The binder in this study covered a helical patch on a bacterial DUF4142 domain-containing protein. Two stretches of the target chain supplied most of that surface, one rich in glutamine and aspartate, the other mixing acidic and polar side chains with a valine, a proline and a glycine. The binder, a 91-residue minibinder, faced the patch with its second and third helices. All structures and binding outcomes here were computed by a predictive model, and none was measured in the lab.

The target sequence: MVLAAVLAASPAFAQEAKEVKEAPQKAKSEKPTDPQIADIALTAHNIDIARGKLALSKTKNSEVKQFAQQMVDDHSAGVKEAVALATRLGVKPEKNATSKSLQDGARKATARLKKESGAKFDRDYIDTEVQYHQAVIDAVKTALIPNAQNKDLKQLLTDAVPTLEGHLQHAKNVQAQLGAKAAK

The starting binder: SVERKVDRVERKIKRAGRKIRKAEAKGEKMSPAFVKVQKQGLINLNLKIWQLKRKLKKAGADDPENKRLIARLERLKAETRKLFRILLAQE

Each round applied one or two substitutions to the working design, the best binder up to that point, and was compared with it. Substitutions were always in the binder.

Round 1 made Ile43Leu, and the modeled complex suggested tighter binding. On the second helix, isoleucine had rested against the target's Glu165, Gly166 and Gln169. Leucine lay against Pro162 and Glu165, while the binder's Gln51 gained a hydrogen bond to the target's Gln66. Leucine branches farther from the backbone, which may have helped it reach the nonpolar proline ring. It joined the working design.

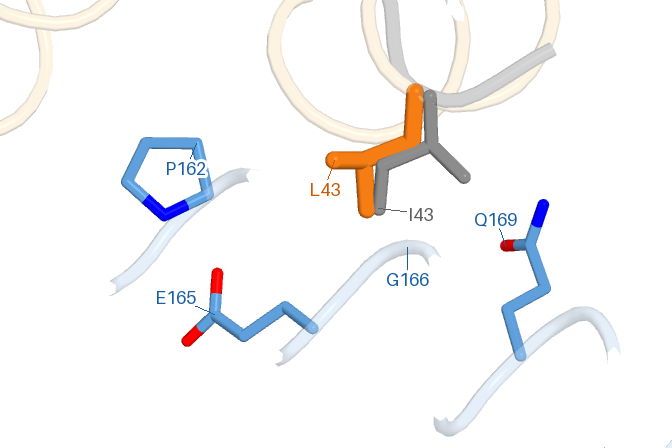
Ile43Leu near the target's Pro162, Glu165, Gly166 and Gln169, with the old side chain gray, the new one orange and target residues blue. Throughout, dashed lines are the polar contacts of just the one model drawn; only those that persist from model to model count as bonds in the text.

Round 2 tried Leu43Asp, a variant expected to bind less tightly than the working design. Aspartate gave up the target's Pro162 and Glu165 and touched only Gly166. A short, negatively charged side chain was probably a poor match for a proline ring and a neighboring glutamate. Leucine stayed.

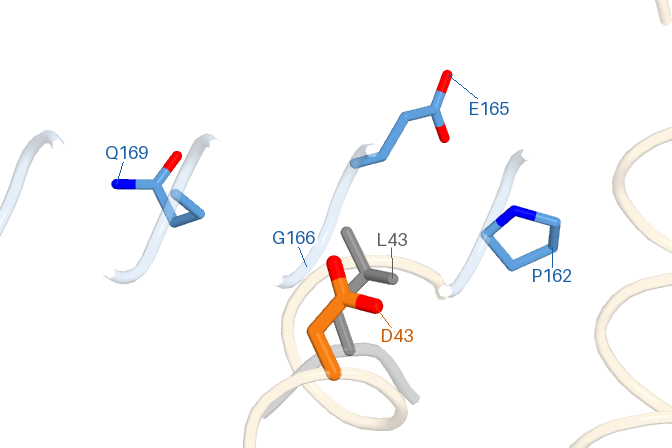
Leu43Asp beside the target's Pro162, Glu165, Gly166 and Gln169.

Round 3 paired Trp50Gln with Leu88Ile, and the predicted interface was far less stable. Trp50, on the second helix, had spread across the target's Gln66, Gln69 and Gln70 and hydrogen-bonded to Asp73. Leu88, on the third, had touched Pro162. The model could not place the variant reliably, so its contacts could not be read. Losing the broad ring was a plausible cause, but the two effects could not be separated. Neither substitution was kept.

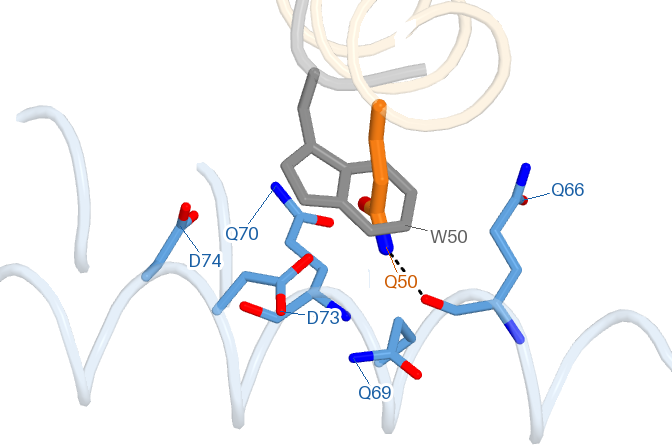
Trp50Gln with the target's Gln66, Gln69, Gln70, Asp73 and Asp74.

Round 4 combined Gln40Lys and Asn46Arg, both on the second helix, and this variant was predicted to bind tighter. Gln40 had hydrogen-bonded to the target's Gln169, which lysine only grazed. Asn46 had lacked a consistent partner, whereas arginine lay along the target's Pro162 and hydrogen-bonded to Thr163. The binder's Leu43 also picked up Gln169, and Leu88 shifted from Pro162 to Val161. Arginine's reach offered an explanation, though this round alone could not assign credit. Both substitutions were carried forward.

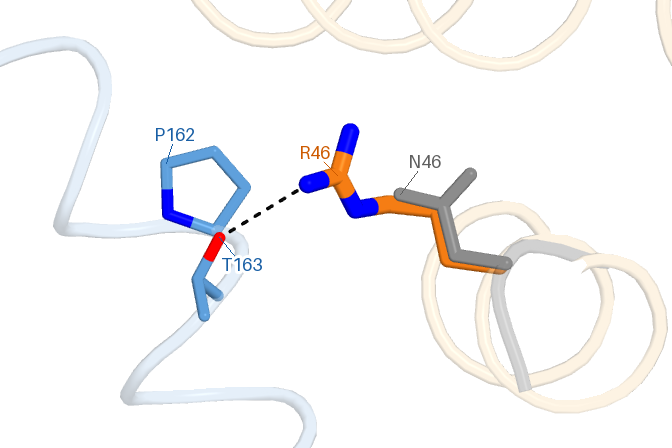
Asn46Arg next to the target's Pro162 and Thr163.

Round 5 made Arg46Gly, which in this model left the binder much worse at binding. With no side chain, position 46 lost its hold on the target's Pro162 and Thr163, and a new contact between the binder's Phe84 and the target's Glu165 did not compensate. Glycine also tends to destabilize helices. Arginine remained.

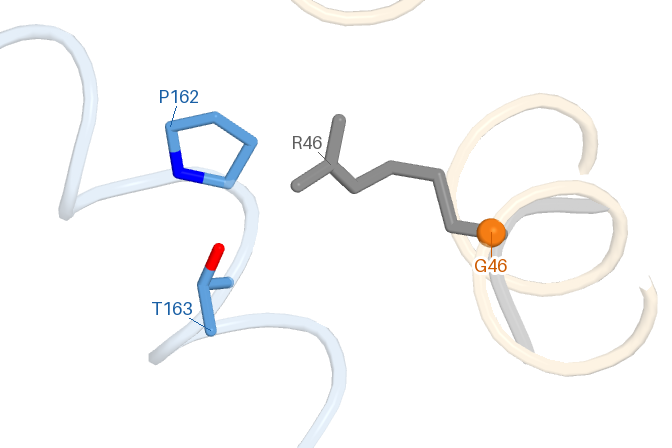
Arg46Gly at the target's Pro162 and Thr163.

Round 6 tested Arg85Lys on the third helix, and the modeled complex pointed to looser binding. Lysine preserved the salt bridge to the target's Asp159 but lost arginine's contact with Gln155. The binder's Gln51 and Arg54 gained contacts, while Leu43 and Arg46 slipped off Pro162 and Leu88 off Val161. Keeping the charge was apparently not enough, and arginine was retained.

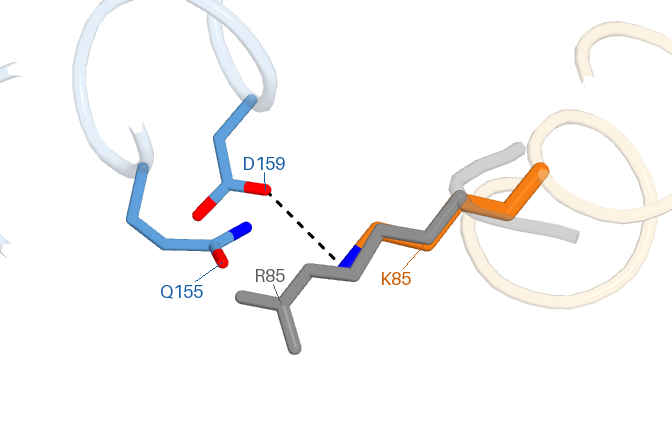
Arg85Lys near the target's Gln155 and Asp159.

Round 7 brought in Lys39Asn and Arg81Val, a variant expected to bind less tightly. Lys39, on the second helix, had formed a salt bridge with the target's Glu165, despite sitting near the like-charged Lys141. Arg81, on the third, had formed one with Asp159. The shorter, neutral replacements only brushed those acidic partners. Losing charge pairing probably hurt, though either substitution could have been responsible. Both were dropped.

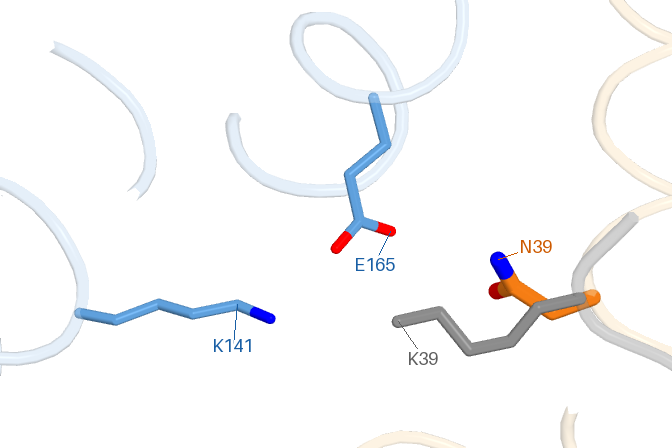
Lys39Asn with the target's Lys141 and Glu165.

Round 8 made Trp50Phe, and the computed interface was much less stable. Tryptophan had covered the target's Gln66, Gln69 and Gln70, but phenylalanine reached only Gln70. Aromatic character alone seemed insufficient, and the larger double ring was probably needed to span these glutamines. Trp50 stayed.

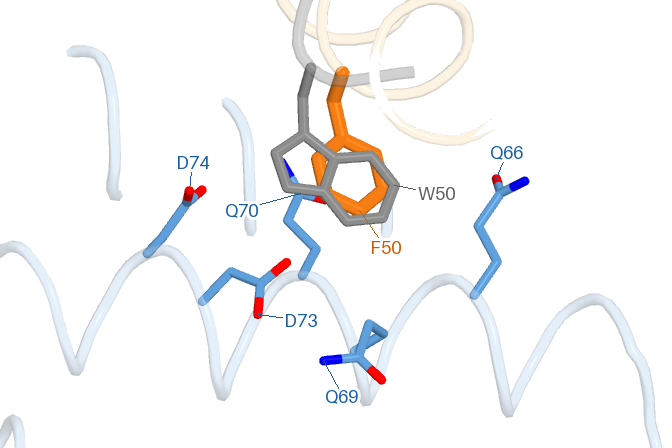
Trp50Phe facing the target's Gln66, Gln69, Gln70, Asp73 and Asp74.

Round 9 tried Arg46Tyr, and against the working design it was predicted to bind far more weakly. Tyrosine touched the target's Thr163, but without arginine's hydrogen bond or its contact with Pro162. A rigid ring apparently could not follow the path of the long, flexible side chain, and it was discarded.

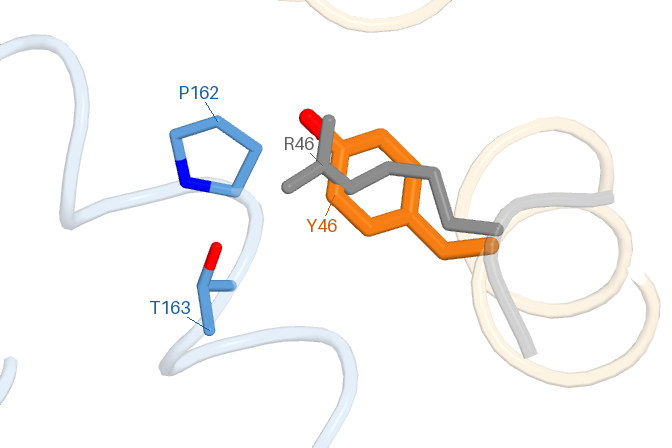
Arg46Tyr beside the target's Pro162 and Thr163.

Round 10 tested Arg46Lys, which appeared in the model to make a much poorer binder. Lysine kept the positive charge but only skimmed the target's Pro162 and Thr163, and the hydrogen bond disappeared. This suggested that arginine's extra reach and flat, hydrogen-bonding guanidinium group mattered beyond its charge. The working design was unchanged.

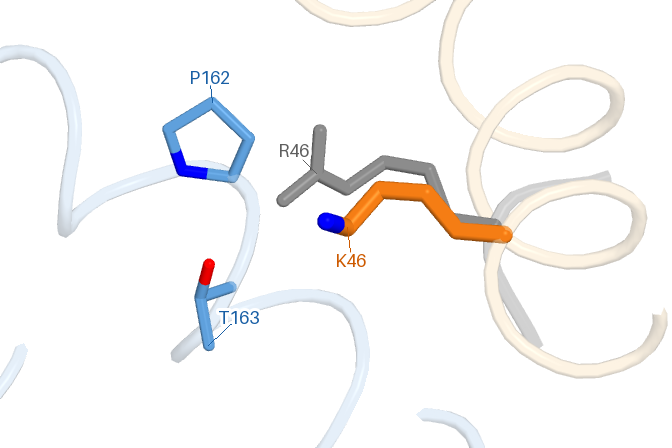
Arg46Lys near the target's Pro162 and Thr163.

Round 11 paired Leu43Gln with Gln51Leu on the second helix, and the modeled complex suggested looser binding. Leu43 had by then been touching the target's Pro162, Glu165, Gly166 and Gln169, of which glutamine kept Glu165 and Gly166. Leucine at 51 still met the target's Gln66 but could not hydrogen-bond to it. The binder's Glu91 also lost its salt bridge to the target's Lys141. Either swap in polarity might have cost stability, and neither was adopted.

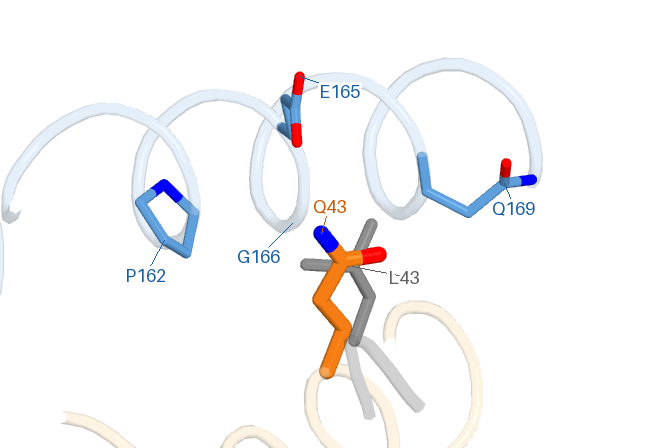
Leu43Gln among the target's Pro162, Glu165, Gly166 and Gln169.

Round 12 made Leu43Gly, a variant expected to bind much less tightly. Glycine left the target's Pro162 and Glu165 and made only faint contact with Gly166 and Gln169. The binder's Lys40 and Asn44 settled against Gln169, but Asn44 lost its hydrogen bond there. Removing leucine probably left a gap that neighbors could not fill, so leucine was kept.

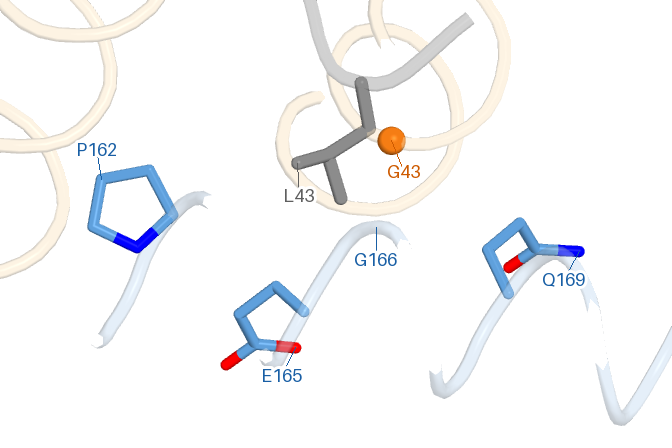
Leu43Gly with the target's Pro162, Glu165, Gly166 and Gln169.

Round 13 tried Arg46Ser, and the predicted interface was far less stable. Serine can hydrogen-bond, but it seemed too short to reach the target's Thr163 or Pro162 and found no lasting partner. The binder's Leu43 also lost Pro162, and Asn44 lost its hydrogen bond to Gln169. Arginine stayed.

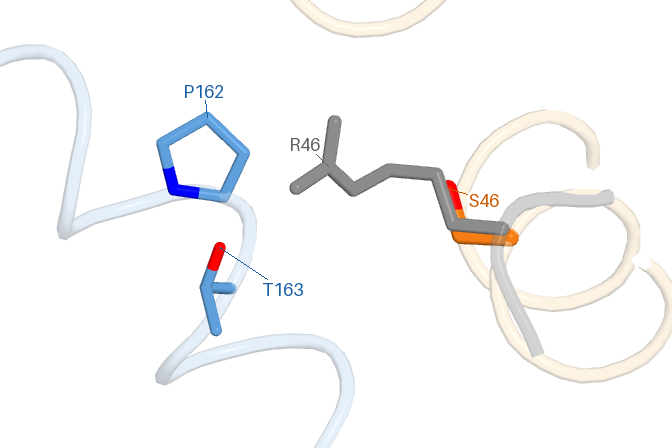
Arg46Ser opposite the target's Pro162 and Thr163.

Round 14 made Phe84Tyr on the third helix, and this variant was predicted to bind tighter than the working design. Phenylalanine had rested on the target's Pro162. Tyrosine preserved that contact, extended to Glu165 and hydrogen-bonded to it. The added hydroxyl seemed to supply a polar anchor without sacrificing the ring's fit against proline. Tyr84 entered the working design.

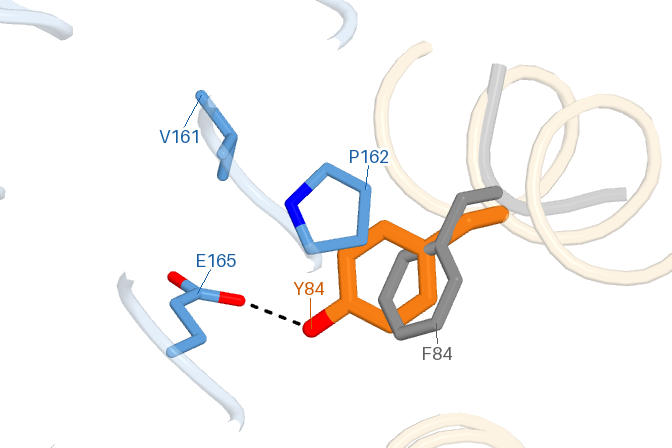
Phe84Tyr near the target's Val161, Pro162 and Glu165.

Round 15 combined Lys40Leu with Tyr84Met, which in this model left the binder far worse at binding. Leucine, like lysine, hardly met the target's Gln169. Methionine kept Pro162 but lost Glu165 and the hydrogen bond, and the binder's Leu43, Asn44 and Arg46 each lost contacts too. The direct changes pointed toward position 84, although it was not tested alone. Both substitutions were rejected.

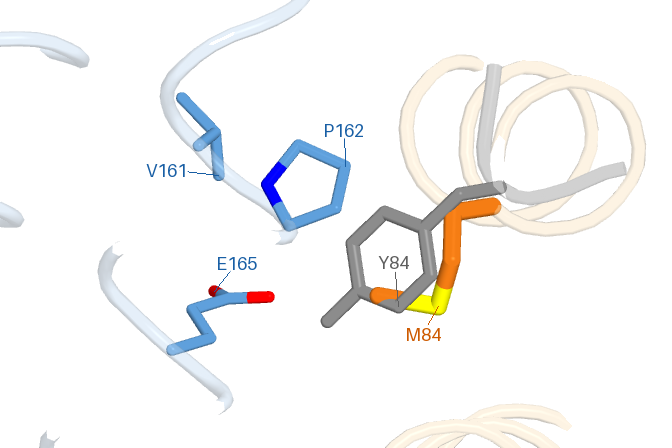
Tyr84Met beside the target's Val161, Pro162 and Glu165.

Round 16 paired Arg46Gly with Leu47Pro, and the modeled complex suggested much looser binding. Glycine again lost the target's Pro162 and Thr163. Leu47 had leaned on the target's His170, whereas proline only grazed Gln70. Adjacent glycine and proline could have disturbed the second helix, but Arg46Gly had already been very costly alone, so proline's share was unclear. Neither was kept.

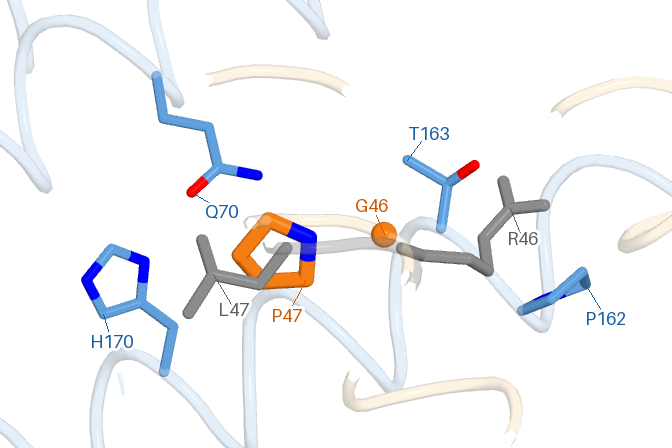
Arg46Gly and Leu47Pro with the target's Gln70, Pro162, Thr163 and His170.

The best design overall was the one from round 14, carrying Gln40Lys, Ile43Leu, Asn46Arg and Phe84Tyr. It was predicted to bind far better than the starting binder, and its interface was modeled with confidence.

Its sequence: SVERKVDRVERKIKRAGRKIRKAEAKGEKMSPAFVKVQKKGLLNLRLKIWQLKRKLKKAGADDPENKRLIARLERLKAETRKLYRILLAQE

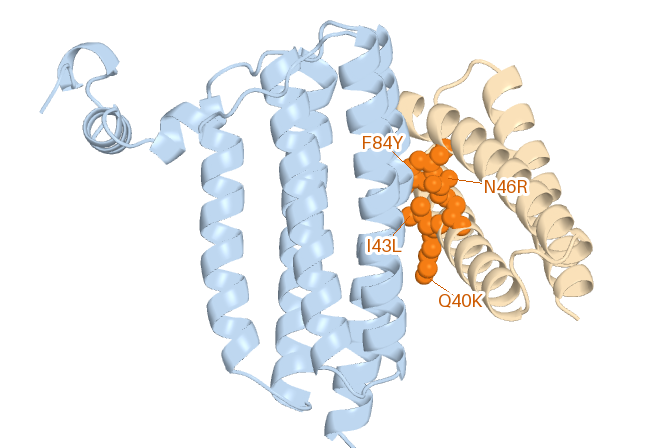
The whole final complex, with the target pale blue, the binder pale orange and side chains that differ from the start as orange spheres.

The predictions favored a binder that surrounded the target's Pro162 with three kinds of side chain. Position 43 did best with nonpolar leucine, position 46 with arginine reaching on to Thr163, and position 84 with tyrosine hydrogen-bonding to Glu165. Across the patch, the target's Gln66, Gln69 and Gln70 called for the broad ring of tryptophan at binder position 50.

Around that core, the model preferred arginine to lysine at 85, opposite the target's Asp159. It also favored keeping Lys39 and Arg81 near the target's acidic residues, though these were only tested together. The binder's Asn44, Leu47, Gln51, Arg54, Leu88 and Glu91 made supporting contacts whose individual value remained unknown.

The changes to avoid, by these predictions, were aspartate or glycine at 43, a smaller ring at 50, and any of the tested replacements for arginine at 46. Even lysine for arginine and phenylalanine for tryptophan fell short, suggesting that this surface needed the right reach and shape as well as the right charge.